Designing a minibinder against a YciI family protein

The surface that the binder covers on this YciI family protein from Nevskia is mostly helical, with hydrophobic side chains lying among polar and charged ones. The binder is a helical protein of 88 residues. All structures and changes in binding described here are computed, and none is measured.

Target sequence: MKHFLVESTYLVPLATLETVRGAHRVYLQAGIDQGMVLCAGPQASGVGGVILVRGDSQETIEAFFASDPYVREGFARYRYVEFKPVLHAPLLADWTGAA

Starting binder: MELSEKELEEAIEEIISLMKNKVVKEAAYMLIPFAAMGFDVDKVYKIYKNAAKEKAKKNEKEIRKIRELLKKMSLEQKREVLKKIQKR

Co-folded model of the target and the binder:
């Protein structure tokens, strides 16, 4: 089990992004419900978002997010940073645990 | 459980044909990536169905066919399907 910070950068105006925001939110919510995604939200700057996610490898996570409506439509570019959550709040022990 | 190589090719062709319908296409782009992560496609479909409501109901037969095909596949075959639909 590997853990990633995923940073998105919007490539289109917010009005264009909005055309698929509902579908994007459903995609991420399904990831949350499956225990894959910890949390996600827009950056305060408004230029993109942040997603905390876990999976087998960066290759697997990239293939998964290629079907995110934002990426699939070419409305955002995603960047992936693998990290090891060696320090975490106790309530996150299960999500940050190794498989 | 896995399909033969020929069966997998036929399943991929059938999924792509079903995806000519826009609603079925959106469902497939939801179901297949989660299947390729090893998740239960029926649980993922329930989330999609709640969001899509009448559109999912009108296309339930086609979406069910995709789910049934995915259930016959190994994890590696599901990942192959994902790669194939993402090239489109």
């Amino acid at each position: 089990m590997k853990h990633f910070l995923v940073e998105s950068t919007y490539l289109v105006p917010l009005a264009t992004l909005e055309t698929v925001r509902g579908a994007h939110r459903v995609y991420l919510q399904a990831g949350i419900d499956q225990g894959m995604v910890l949390c996600a939200g827009p950056q305060a700057s408004g230029v993109g978002g942040v997603i905390l996610v876990r999976g087998d490898s960066q290759e697997t996570i990239e293939a998964f997010f290629a079907s995110d409506p934002y990426v699939r439509e070419g409305f955002a570019r995603y960047r992936y940073v693998e990290f090891k959550p060696v320090l975490h709040a106790p309530l996150l022990a299960d999500w940050t645990g190794a498989a | 459980m896995e399909l033969s190589e020929k069966e997998l090719e036929e399943a991929i062709e059938e999924i792509i044909s079903l995806m000519k319908n826009k609603v079925v296409k959106e469902a497939a782009y939801m179901l297949i990536p989660f299947a390729a992560m090893g998740f239960d496609v029926d649980k993922v479909y329930k989330i999609y169905k709640n969001a899509a409501k009448e559109k999912a109901k009108k296309n339930e037969k086609e979406i069910r066919k995709i789910r049934e095909l995915l259930k016959k596949m190994s994890l590696e075959q599901k990942r192959e399907v994902l790669k194939k639909i993402q090239k489109r």

At the start, binder helix 2 lays M30, P33, F34 and M37 across a target patch that includes V26, Y27, M36 and F64. The loop after it supplies F39, and helix 3 runs along target V26, A30, D33 and Q34. Each trial makes one or more swaps in the working design, the best so far, and is compared with it.

Trial 1 makes K25E/P33T, and the complex is predicted to be tighter than the starting one. In helix 2, T33 gives up proline's contact with target Y27 but still touches target F64 and S67, now with a hydrogen bond to S67. Position 25 only grazes target R72 before and after, though glutamate suits that positive neighbor better than lysine. Either swap could be responsible, and both are carried forward.

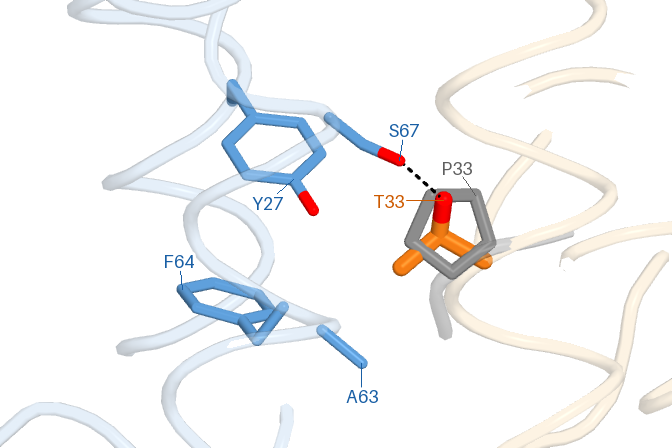
P33T beside target Y27, F64 and S67, with the old side chain gray, the new one orange and the target's residues blue. Here and below, any dashes link polar atoms that lie close in one sampled model; the text goes by what most predictions agree on, which may be fewer bonds.

For trial 2, Y29W/F34L, the prediction is that binding is sharply down. In helix 2, Y29 rests on target S67 and R72, while F34 reaches target Y27, A30, G31, Q34 and F64. The variant cannot be placed reliably on the target, so its contacts are unknown and neither swap can be singled out. Both are dropped.

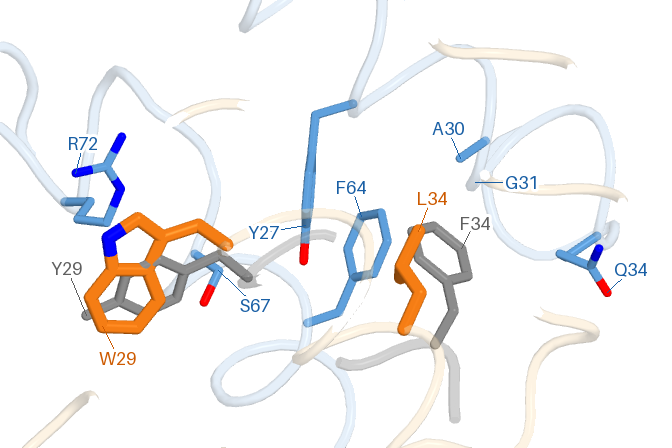
Y29W/F34L with target Y27, F64, S67 and R72.

In trial 3, I47S, the modelled interaction benefits. Isoleucine in helix 3 lies against target A30 and D33. Serine keeps both contacts and adds hydrogen bonds to target D33 and Q34, while binder Y48 settles onto target V26. A small hydroxyl side chain seems to suit this polar edge better than a hydrocarbon. S47 joins the working design.

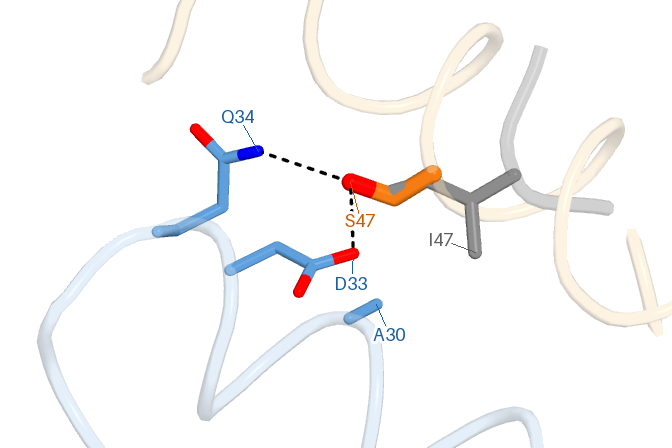
I47S with target A30, D33 and Q34.

Trial 4 is M37I, which is expected to bind about as tightly as the working design. This helix 2 position stays on target M36 and trades target F64 for T60, and the backbone of binder K43 gains a hydrogen bond to target Q34. Either hydrophobic side chain appears to serve, and M37 stays.

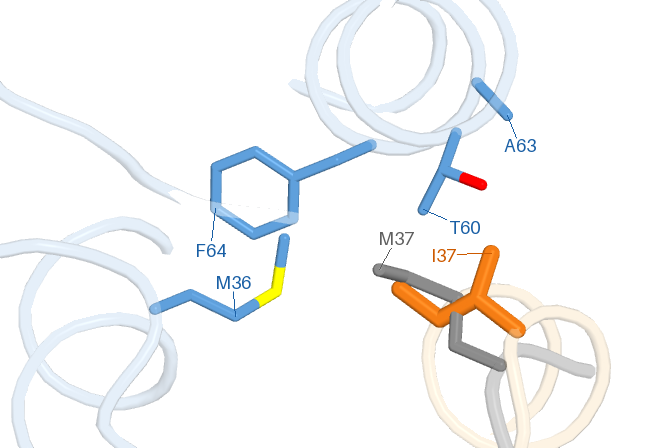
M37I with target M36, T60 and F64.

With Y29Q in trial 5, computed binding falls steeply. Glutamine touches target R72 just as tyrosine does, so a change of partner does not explain the loss. An aromatic ring offers arginine a broad face to lie on, which a slim amide probably cannot replace. Y29 is retained.

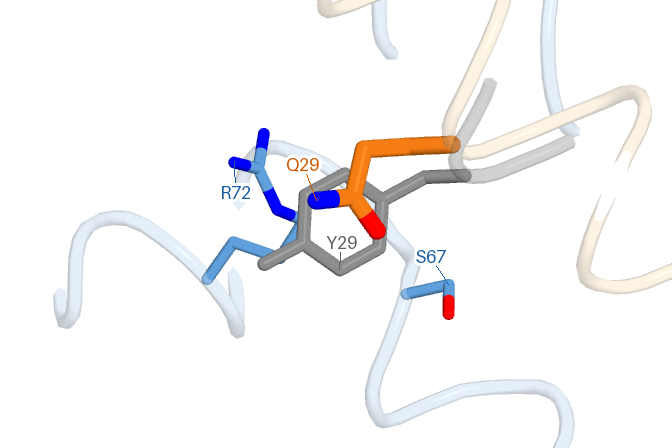
Y29Q with target S67 and R72.

Trial 6 tests F39W, and the predicted interaction suffers. Both rings reach from the binder's loop to target Q34 and M36. Elsewhere, binder V44 loses target Q34 and binder A51 gains target Q29, so the larger ring may be nudging helix 3. The swap is set aside.

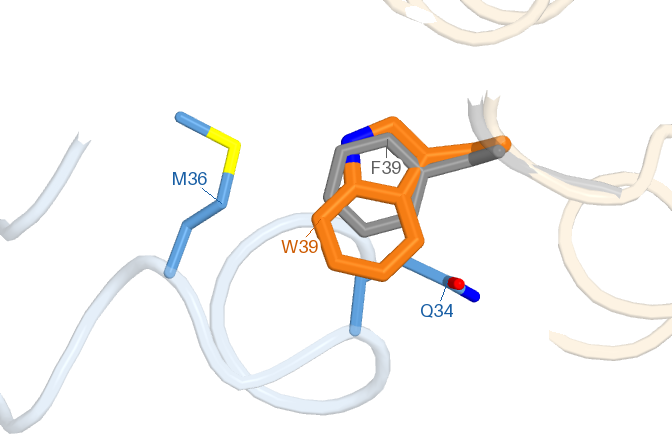
F39W with target Q34 and M36.

In trial 7, Y48V gives a complex predicted to be much weaker. Tyrosine reaches from helix 3 to target V26, whereas valine makes no lasting contact with the target. Helix 2 also loses ground: binder M30 leaves target A30, binder F34 leaves target Y27, and a salt bridge that the working design now shows between its E25 and target R72 disappears. The large ring may help seat both helices, and it stays.

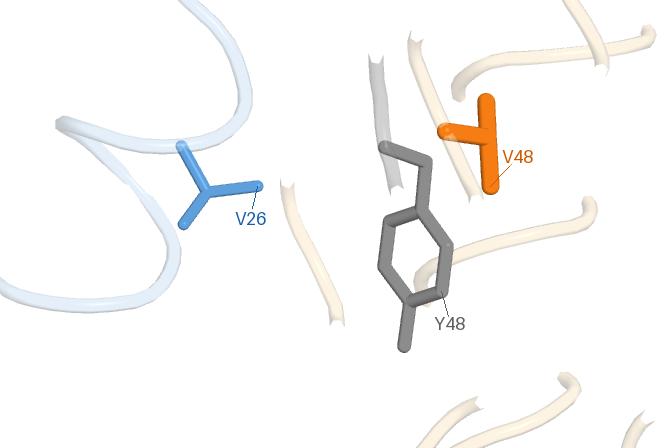
Y48V with target V26.

For S47L, trial 8, the forecast is that binding is down. Leucine touches only target D33, giving up target A30 and both of serine's hydrogen bonds. Binder V44 and Y48 lose their target contacts too. As with the original isoleucine, a bulky hydrocarbon seems a poor match here, so serine remains.

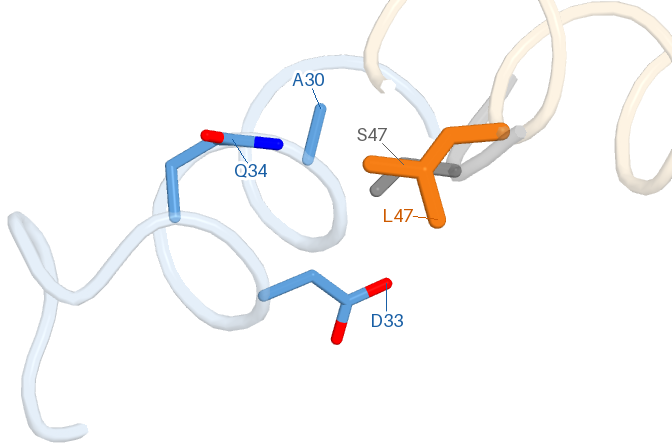
S47L with target A30, D33 and Q34.

Trial 9 makes A52K, and the interaction is computed to suffer. Alanine in helix 3 hardly reaches target V26. Lysine lies against it, but binder Y48 loses its own contact with that valine. The long side chain may displace a more useful partner, and it is not kept.

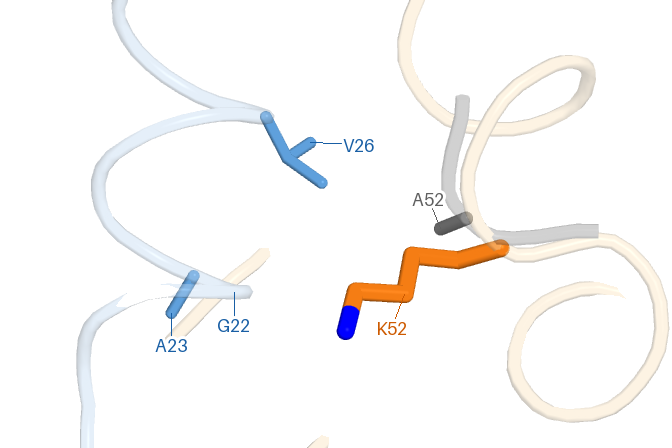
A52K with target G22, A23 and V26.

The S47T variant of trial 10 is predicted to bind about as well as the working design. Threonine keeps target A30 and the hydrogen bond to target D33, and it adds a contact with target Q29. The hydrogen bond to target Q34 goes, as does binder V44's contact there. Serine stays, but the result suggests that a small side chain bonding to D33 is what matters.

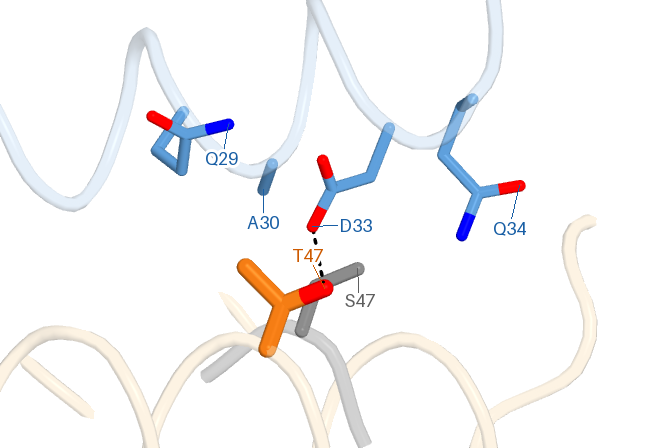
S47T with target Q29, A30, D33 and Q34.

Trial 11 pairs E26L/F34L, and predicted binding is essentially flat. In helix 2, L26 keeps target A23 and adds target V26, while L34 retains only target F64 among phenylalanine's partners. A gain at one position may offset a loss at the other, but the pair cannot show this. Leucine at 34 is evidently tolerable in some settings, which casts suspicion on Y29W in trial 2. Neither swap is adopted.

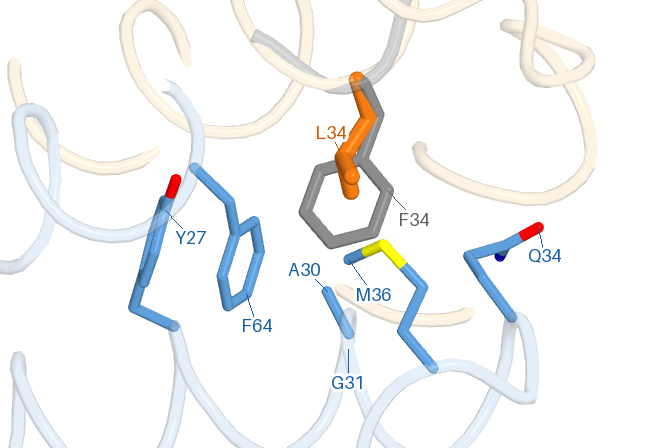
F34L with target Y27, A30, G31, Q34 and F64.

With K22P/T33A in trial 12, the modelled interaction suffers badly. A33 touches target F64 but cannot make threonine's hydrogen bond to target S67. K22 only brushes target E73 and proline has no stable target contact, but proline can distort helix 2, and the nearby salt bridge from binder E25 to target R72 is lost. Either swap could do the damage, and both are discarded.

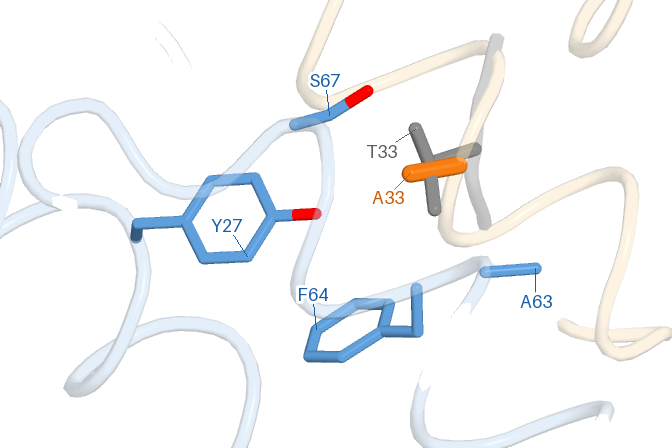
T33A with target Y27, F64 and S67.

Trial 13, R67V, yields a complex expected to be tighter than that of the working design. This position is in binder helix 4, where neither side chain holds a contact with the target. Binder A51 picks up target Q29, but the contacts offer no clear explanation for the gain. V67 is carried forward.

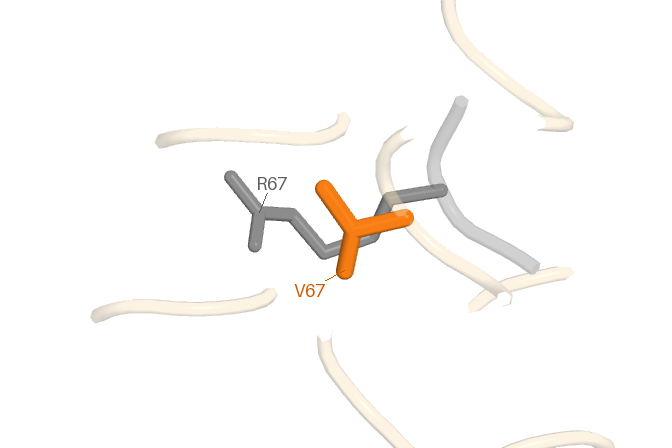
R67V in the binder, with no target residue close enough to be drawn.

For trial 14, Y29I/F34G, computed binding is far down. The swaps remove the ring lying on target S67 and R72 and the ring spanning target Y27 to F64, and glycine also tends to destabilize a helix. No dependable bound arrangement emerges, so the loss cannot be divided between them. Both aromatics stay.

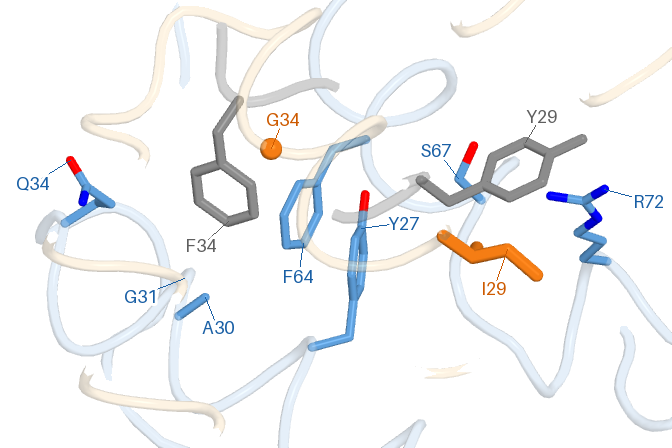
Y29I/F34G with target Y27, F64, S67 and R72.

In trial 15, F39W/A51F, the predicted interaction suffers heavily. W39 keeps target Q34 and M36, and F51 in helix 3 adds target D33 to alanine's partners, V26 and Q29. However, binder V44 and S47 both lose their hold on target Q34. F39W alone was unfavorable in trial 6, and the extra bulk at 51 may compound the problem. Neither is kept.

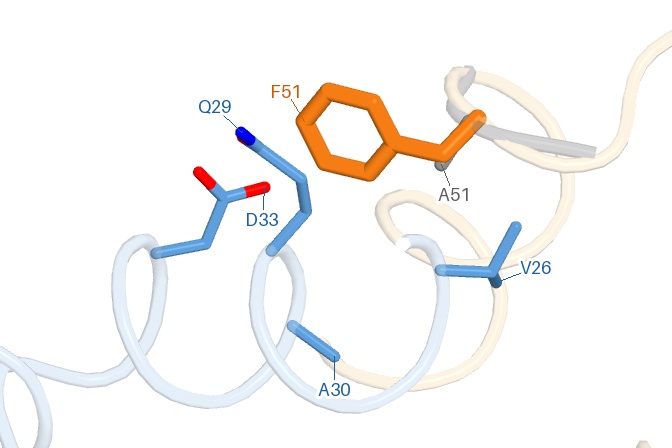
A51F with target V26, Q29, A30 and D33.

Trial 16 is E25Q, and the complex is predicted to be weaker. The salt bridge to target R72 becomes a hydrogen bond. Because the two side chains are similar in size, the negative charge is probably what helps, and E25 stays.

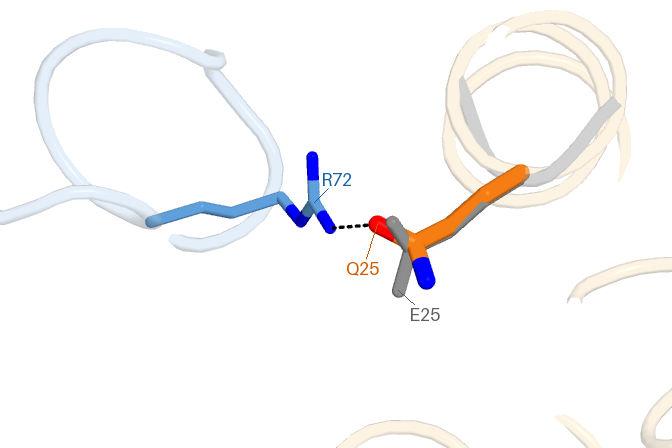
E25Q with target R72.

The best design overall carries K25E/P33T/I47S/R67V. It has a confidently modelled interface and is predicted to bind far better than the starting binder.

Final binder: MELSEKELEEAIEEIISLMKNKVVEEAAYMLITFAAMGFDVDKVYKSYKNAAKEKAKKNEKEIRKIVELLKKMSLEQKREVLKKIQKR

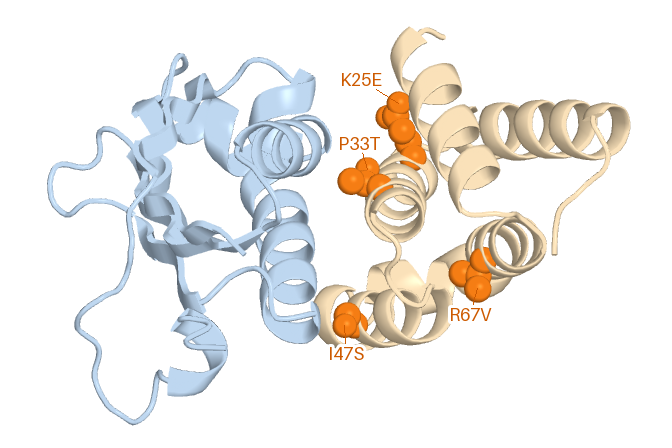
The whole final complex, with the target pale blue, the binder pale orange and the side chains that differ from the start as orange spheres.

The predictions favor a hydrophobic center with well-matched polar edges. Binder M30, F34, M37 and F39 cover the target patch around Y27, M36 and F64, with some latitude at 37 and perhaps at 34. Target R72 is best met by a negative charge at binder position 25 and tyrosine at 29, and target V26 by the large ring of binder Y48. Small hydroxyl side chains fit the edges: serine or threonine at 47 for target D33, and probably threonine at 33 for target S67, though that swap is never tested alone. Valine is preferred to arginine at binder position 67, for reasons that remain unclear.

The models argue against replacing binder Y29, shrinking Y48, or putting a bulky hydrocarbon at 47. They also disfavor tryptophan at 39, lysine at 52 and possibly a large ring at 51. Proline at 22 and glycine at 34 are suspect, although each appears only as part of a pair.